# Mutating a minibinder against a redoxin domain-containing protein

The target is a redoxin domain-containing protein from the Chryseobacterium group.

Target sequence, possibly a single domain: MTFGILHSQELKTYSFQNLPEKLEKPTLIYMKTSWCSICKIQMHQIEKDPELKNQMNEKVYFVIFDTEKSKEKIEFFGKTYQYISNGNAGIHELALELERNKKPVYPTWILINSAGKVLFYQEGLIDNKSLKTMIRKAF

Starting minibinder: NKEKKAEKLMKKILKKIDKADLDDPKEMKEAAKLAKQYMGLVAYLEDGDYSKYSEEGYMRVGYFDENDEFVEYDAEEFFNQ

Predicted starting complex, target first:
């Protein structure tokens, strides 16, 4: 058996549509937009940390959610959400639900257990150490 | 008036972040600091509480209780346990 570097260095991501029907891990949602300058910093930090990426791949369903470009109907914990166009701009209903209808802030991090309970909600850039701690405390 | 000044500063911060070379450690560190300052201005505009703004930045971390009310963690306690 070969070990060590065989752990995935690639961050595995899910869409809401391809989440398993039975969730055996928490879902970690990263809410972003295409114009989010801070989101570039966030992803750059994660990509440079192989330990964090391995932890995310093993312990959570990591969902990258572009709240303005995700236009498909989403079913999540028994509810159905649709994209809402409002003039020249649009946003997904699920984003509004997850942010409790507050003014959107990006990035936003949400950790939800398999029962649908929000364990952790954070707005803004989170450092890798804090992200590792958040994942660890979900268990 | 203070709100308009905050919004102008937020835009200036985002422009600086967009110009940063994230492969340069100094520029990456400065961009991360700017991102935290940006979040302090967001908190000011949302809550009217400028005391949360600082040069070291501001992070809003918490959970929603059984009444869907946001409960903010003490970030040092939460992340240091």
């Amino acid at each position: 058996m070969t070990f060590g570097i065989l752990h995935s260095q690639e961050l595995k991501t899910y869409s809401f549509q391809n989440l398993p029907e039975k969730l055996e891990k928490p879902t970690l949602i990263y809410m972003k937009t295409s114009w989010c300058s801070i989101c570039k910093i966030q992803m750059h930090q994660i990509e440079k940390d192989p330990e964090l990426k391995n932890q995310m791949n093993e312990k959570v369903y990591f969902v990258i959610f572009d709240t303005e470009k995700s236009k498909e109907k989403i079913e999540f914990f028994g509810k159905t959400y649709q994209y809402i166009s409002n003039g020249n701009a649009g946003i997904h209903e699920l984003a509004l639900e997850l942010e409790r209808n507050k003014k959107p802030v990006y990035p936003t991090w949400i950790l939800i257990n398999s029962a649908g309970k929000v364990l952790f909600y954070q707005e803004g850039l989170i450092d890798n150490k804090s992200l590792k701690t958040m994942i660890r405390k979900a268990f | 008036n203070k709100e308009k000044k905050a919004e102008k500063l937020m835009k200036k911060i985002l422009k600086k972040i967009d110009k940063a070379d994230l492969d340069d450690p100094k520029e990456m560190k400065e961009a991360a600091k700017l991102a935290k300052q940006y979040m302090g201005l967001v908190a000011y505009l949302e809550d009217g509480d400028y005391s949360k703004y600082s040069e070291e930045g501001y992070m809003r971390v918490g959970y929603f209780d059984e009444n869907d009310e946001f409960v903010e963690y003490d970030a040092e306690e939460f992340f240091n346990q």

All structures here are computed, as is every judgment that a mutation strengthens, weakens or preserves binding; nothing is measured.

## Loops and charged side chains

The first variant changes L to F at position 22, in a binder loop. On this prediction, the mutation would make binding weaker, so the starting design remains the template. Both side chains rest against the target's K40, I41 and H44, with the same backbone hydrogen bond to H44. The ring finds no new partner, and the binder's M59 loses contact with the target's I126.

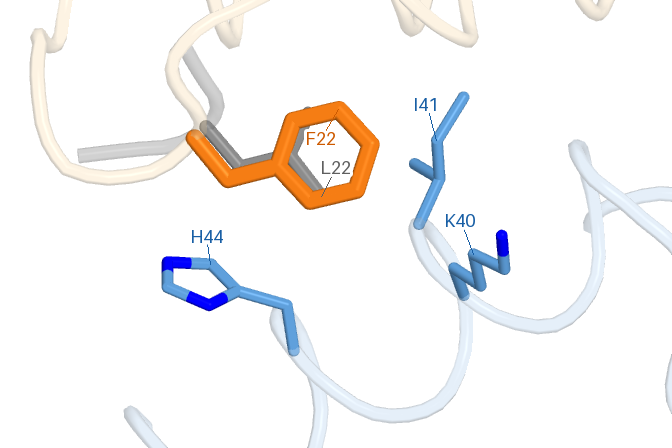
L to F at binder position 22 beside the target's K40, I41 and H44, with the old side chain gray, the new one orange and target residues blue. Here and below, any dashes link polar atoms that lie close in one sampled model; the discussion ignores those that don't recur across predictions.

Applied to the template, E to R at position 46 is predicted to benefit binding. On the binder's second helix, E46 puts a negative charge close to the target's E123. Arginine forms a salt bridge there instead, touches the target's N101 and hydrogen-bonds to the backbone of its K103. Turning repulsion into attraction probably outweighs the loss of a backbone hydrogen bond between the binder's R60 and E123. This variant becomes the template.

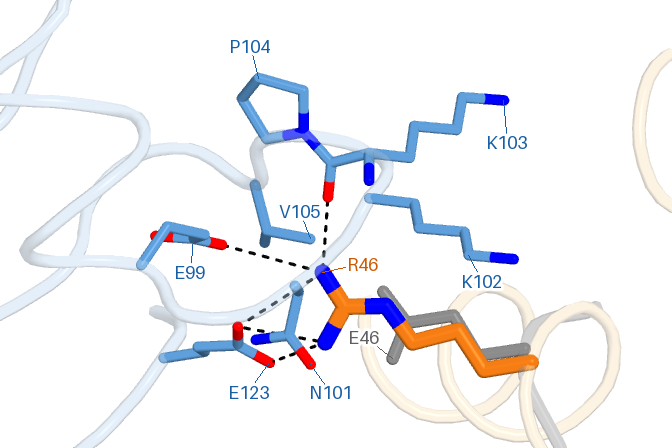
E to R at position 46, with target residues including N101, K103 and E123.

The binder with D to Y at loop position 23 is predicted to underperform the template. Aspartate only grazes the target's H44, whereas tyrosine lies against it, so the contacts do not explain the decline. D23 stays.

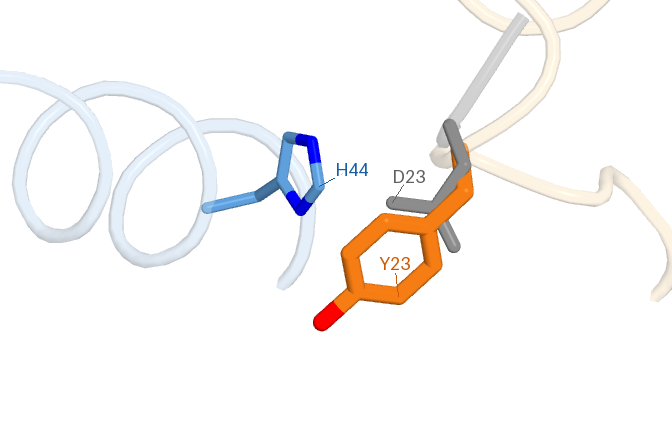
D to Y at position 23, beside the target's H44.

The sequence containing D to Q at position 68, on the second strand, is expected to bind about as tightly as the template. A salt bridge with the target's R100 becomes a hydrogen bond, which suggests that a neutral polar partner serves about as well. The template keeps D68.

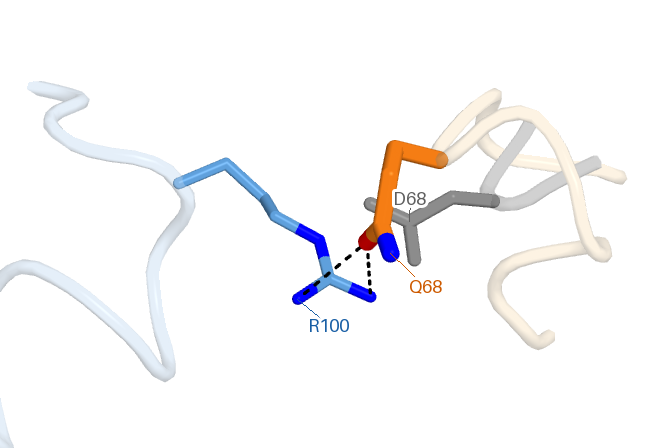
D to Q at position 68, beside the target's R100.

## The helices facing the target's I38 and I41

With A to G at position 35, in the second helix, predicted recognition of the target is poorer. The alanine methyl group sits against the target's I38 and L125, which glycine scarcely reaches. The mutation probably leaves a gap in a hydrophobic patch and may also loosen the helix. It is dropped.

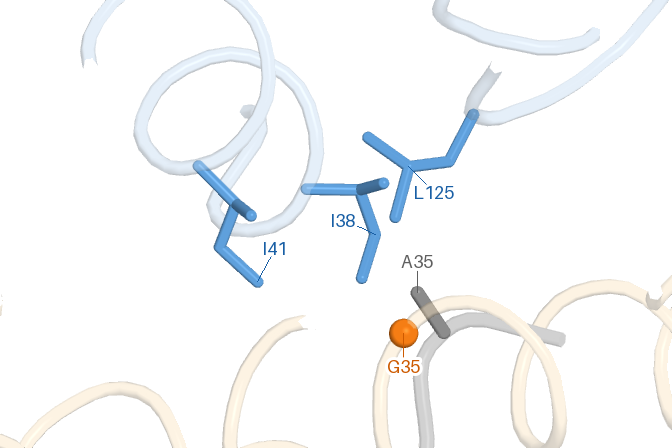
A to G at position 35, with the target's I38, I41 and L125.

Next is A to L at position 31, one helical turn earlier. This binder is computed to bind more weakly than the template. Leucine meets the target's I41, as alanine does. Despite some gains elsewhere, the binder's L14 loses the target's S37 and I38, and its L22 loses I41. The added bulk seems to push neighbouring residues off the target, and A31 is retained.

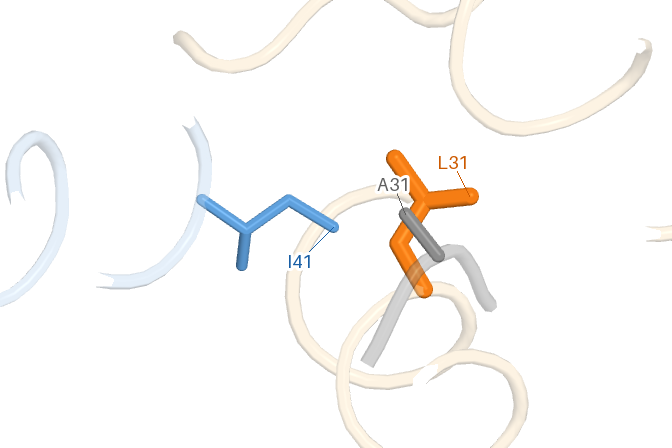
A to L at position 31, against the target's I41.

On this prediction, A to F at position 35 would make binding much weaker. The variant cannot be placed reliably on the target, so its contacts are unknown. A ring is probably too large for the space alanine fills beside the target's I38 and L125. Taken with the glycine variant, this points to a close fit around A35, which stays.

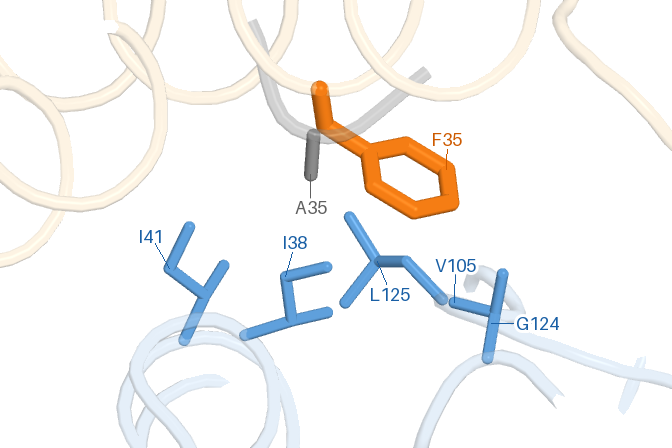
A to F at position 35, with target residues including I38, I41 and L125.

Changing I to L at position 17, in the first helix, is predicted to be detrimental. Both isomers contact the target's S37 and I41, but the binder's L14 loses S37 and I38, and its M39 trades the target's V105 for I38. New backbone hydrogen bonds to the target's E123 do not make up the difference. Isoleucine's branching may seat the helix better, and it is kept.

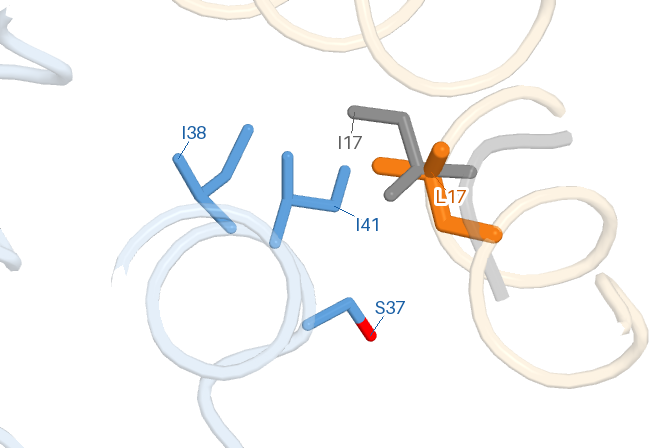
I to L at position 17, with the target's S37, I38 and I41.

## The loops, the first strand and the flanking helices

The binder with both L to F at position 22 and Y to R at position 58 is predicted to outbind the template. F22 covers the target's K40, I41 and H44, as leucine does, and gains a backbone hydrogen bond to H44. In the loop before the first strand, R58 rests against the target's Q122, which tyrosine only brushes. The binder's L14 also reaches the target's W35, D23 pairs with the target's K48, and M59 makes a backbone hydrogen bond to the target's E123.

F22 alone is unfavourable in the starting design, which hints that R58 or the changed surroundings matter, but no variant isolates R58. Both mutations enter the template.

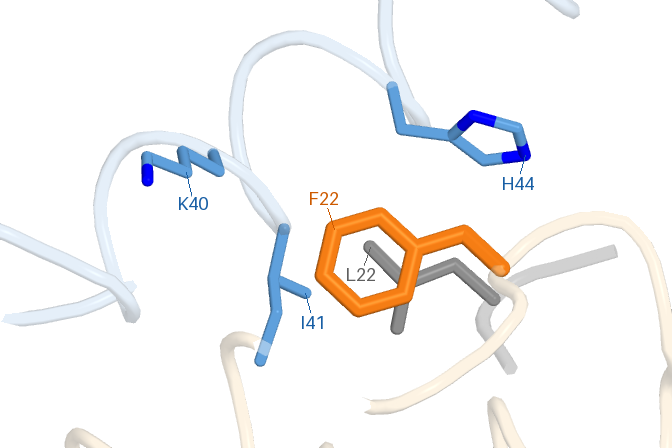
L to F at position 22, with the target's K40, I41 and H44.

The sequence containing F to R at position 22 and V to F at position 61 is expected to bind far more loosely. R22 loses the target's I41 and H44 and brings a positive charge close to its K40. On the first strand, F61 touches the same target residues as valine, F120 and Q122. Repulsion and lost packing at 22 are plausible causes, though crowding at 61 cannot be excluded. Neither mutation is kept.

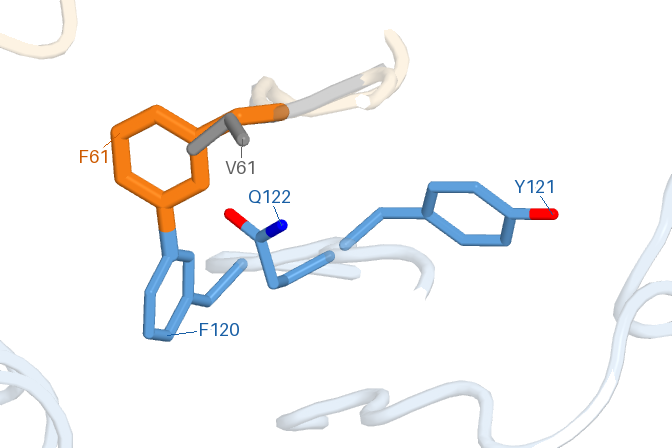
V to F at position 61, with the target's F120, Y121 and Q122.

In the variant with F to Q at position 79, predicted recognition is poorer. From the binder's last helix, phenylalanine lies across the target's F120, I126, S130 and T133. Glutamine makes no lasting contact, and the binder shifts on the target. The ring appears to anchor this end of the interface, so it stays.

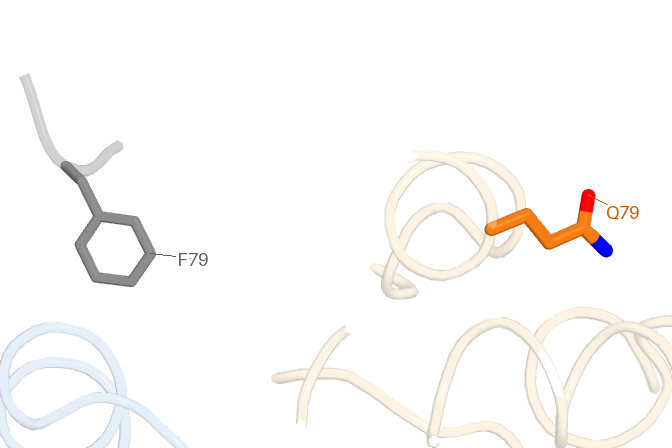
F to Q at position 79, with the old binder laid onto the new pose and no target residue close enough to draw.

The next variant pairs R to K at position 58 with E to K at position 77. It is computed to bind more weakly than the template. K58 gives up arginine's contact with the target's Q122, while position 77, in the last helix, only skims the target's K137 with either side chain. The binder's M59 and F64 also lose backbone hydrogen bonds to the target's E123 and V118. Looser strand pairing may explain the result, but neither mutation can be singled out, and both are dropped.

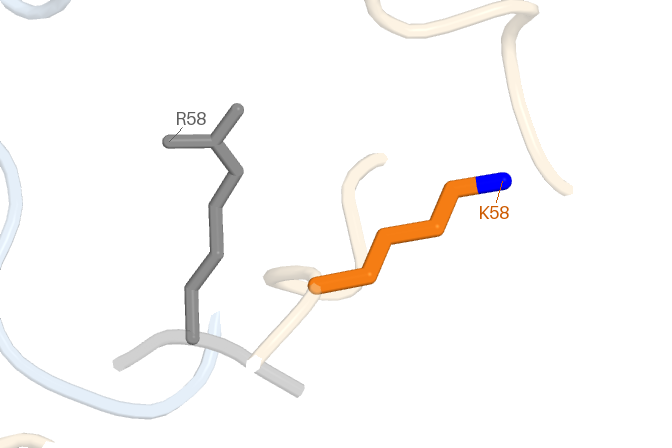
R to K at position 58, with the old binder laid onto the new pose and no target residue near enough to draw.

On this prediction, I to Y at position 17 together with F to Q at position 22 would make binding much weaker. No dependable binding arrangement emerges. In the template, both positions contact the target's I41, so adding bulk at one while removing a hydrophobic ring at the other may disrupt their shared patch. The template is unchanged.

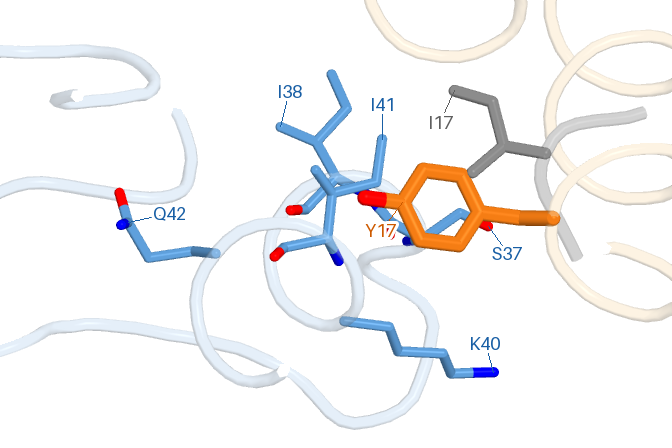
I to Y at position 17, with the variant laid onto the earlier design's pose and target residues including S37, I38 and I41.

Applied together, R to K at position 60 and F to Y at position 79 are predicted to be strongly detrimental. On the first strand, R60 contacts the target's K102 and Y121 and forms a salt bridge with its E123; lysine loses the bridge and makes only glancing contacts. Y79 keeps the target's F120, S130 and T133 and hydrogen-bonds to its Q122, but leaves I126. Either the lost charge pair or a hydroxyl in a partly hydrophobic site could be responsible. Both mutations are discarded.

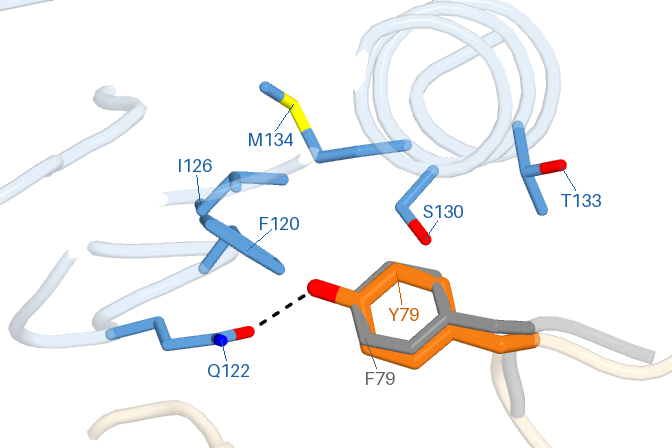
F to Y at position 79, with target residues including F120, Q122, I126, S130 and T133.

The binder with R to K at position 46 and R to Y at position 58 is predicted to fall far short of the template. K46 preserves the salt bridge with the target's E123 and touches its V105. Y58 replaces firm contact with the target's Q122 by faint contacts from Q122 to L125. The binder's second helix also loses packing at M28, A31 and M39. A positive charge at 46 is apparently not enough to sustain this pair, and both arginines stay.

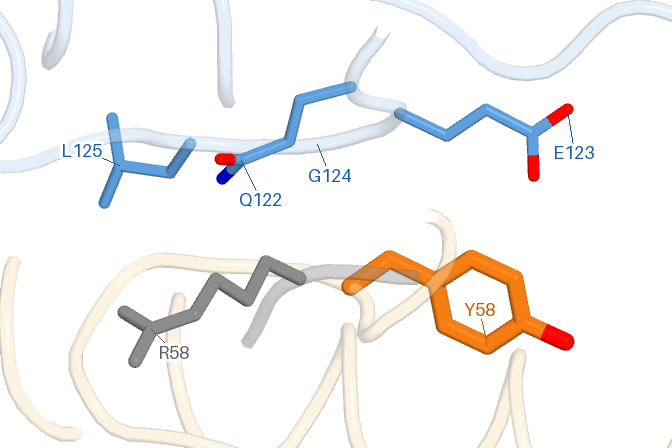
R to Y at position 58, with the target's Q122, E123, G124 and L125.

The sequence containing F to Q at position 22 alone is expected to bind more loosely. Glutamine keeps the target's K40 but loses I41 and H44, and the binder's D18 and D23 lose their salt bridges to the target's K40 and K48. A hydrophobic side chain seems to hold this loop in place, so F22 is kept. The decline is smaller than when Y17 accompanies it, suggesting that tyrosine adds a cost of its own.

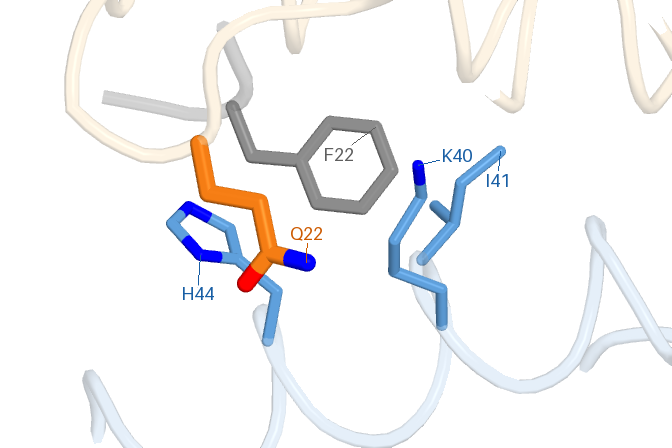
F to Q at position 22, with the target's K40, I41 and H44.

## Around the target's strands and I41

With Y to F at loop position 73, predicted recognition is poorer. Both rings lie against the target's F120, but only tyrosine hydrogen-bonds to the backbone of the target's L119. The binder's A31 also loses the target's I41. The hydroxyl probably helps fix the loop against the target's strand, and Y73 stays.

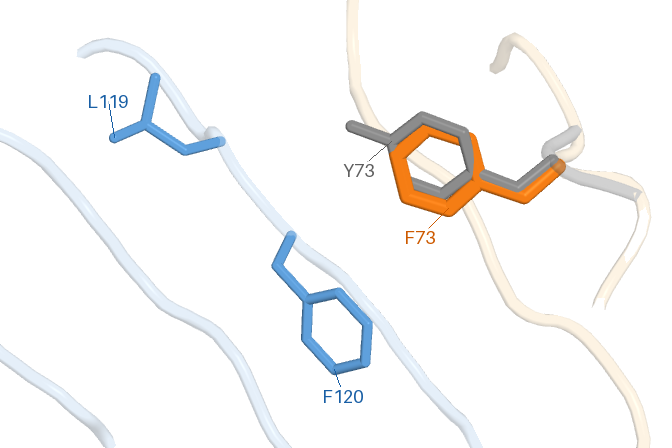
Y to F at position 73, beside the target's L119 and F120.

Next is M to G at position 59, on the first strand. This binder is computed to bind far more strongly than the template. In the template, M59 engages the target only through a backbone hydrogen bond to E123, which glycine preserves. The binder's R60 gains a hydrogen bond to the target's Y121 and its I17 reaches the target's I38, although a few contacts with the target's S37 and Q45 go. Removing the side chain may let the strand settle more comfortably, but the contacts only partly explain so large a gain. This variant becomes the template.

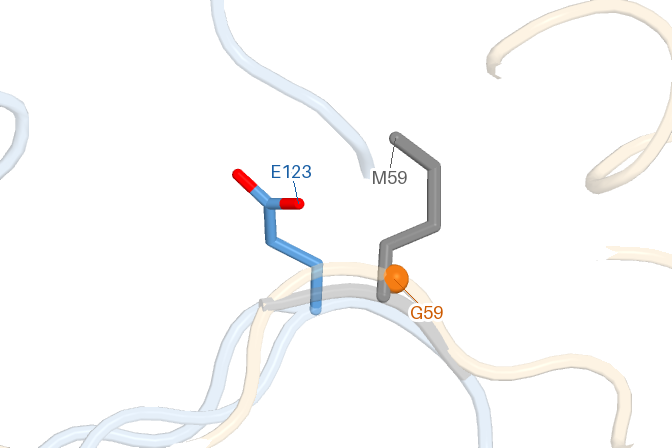
M to G at position 59, beside the target's E123.

On this prediction, I to Y at position 17 combined with A to L at position 31 would make binding much weaker. Y17 keeps isoleucine's contacts with the target's S37, I38 and I41, while L31 has less contact with I41 than alanine does. The binder's F22 loses its backbone hydrogen bond to the target's H44, and its A35 and Y73 come away from the target's I38 and F120. Crowding around I41 would fit the earlier variants at both positions. Neither mutation is kept.

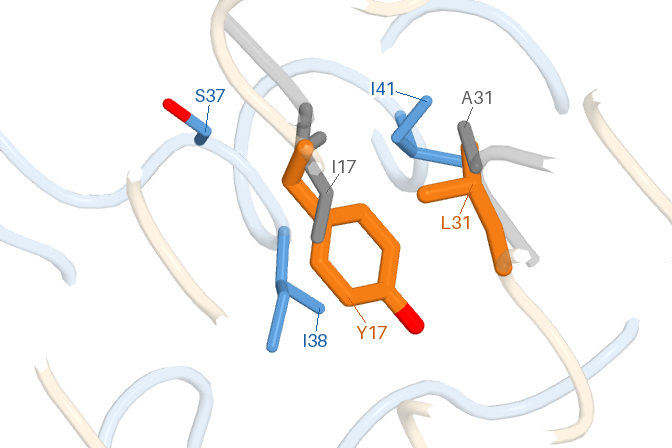
I to Y at position 17 and A to L at position 31, with the target's S37, I38 and I41.

## The whole interface

The best design carries L to F at position 22, E to R at position 46, Y to R at position 58 and M to G at position 59. Its interface is modelled with confidence, and it is predicted to bind far better than the starting design.

Final sequence: NKEKKAEKLMKKILKKIDKADFDDPKEMKEAAKLAKQYMGLVAYLRDGDYSKYSEEGRGRVGYFDENDEFVEYDAEEFFNQ

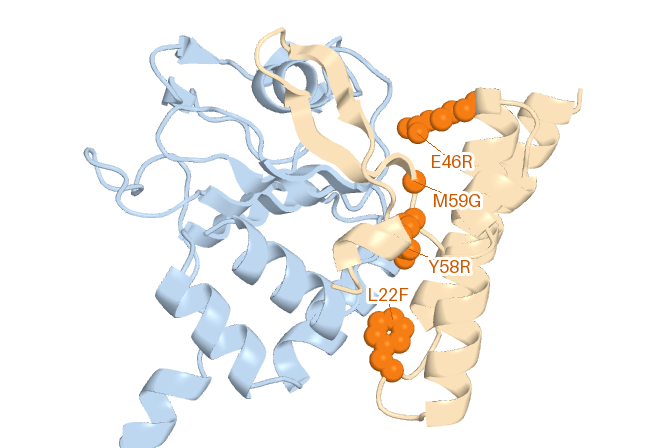
The final complex, with the target pale blue, the binder pale orange and side chains that differ from the start as orange spheres.

Around the target's I38, I41 and H44, the predictions favor closely fitted hydrophobic residues on the binder: isoleucine at 17, alanine at 31 and 35, and a large nonpolar side chain at 22. Phenylalanine at 22 is favored only as tested alongside R58. The predictions disfavor extra bulk at 17, 31 and 35, glycine at 35, a polar or positive residue at 22, and tyrosine in place of D23.

Along the target's strand from L119 to E123, they favor backbone pairing with glycine at binder position 59, and a positive partner for E123 at 46, where a negative charge is best avoided. Arginines at 58 and 60 look worth keeping, though both are tested only in paired mutations. Near the binder's C terminus, the predictions favor the hydroxyl of Y73 for the target's L119 backbone and the ring of F79 for its F120 and I126. Position 68 is more tolerant, with aspartate and glutamine serving about equally well against the target's R100.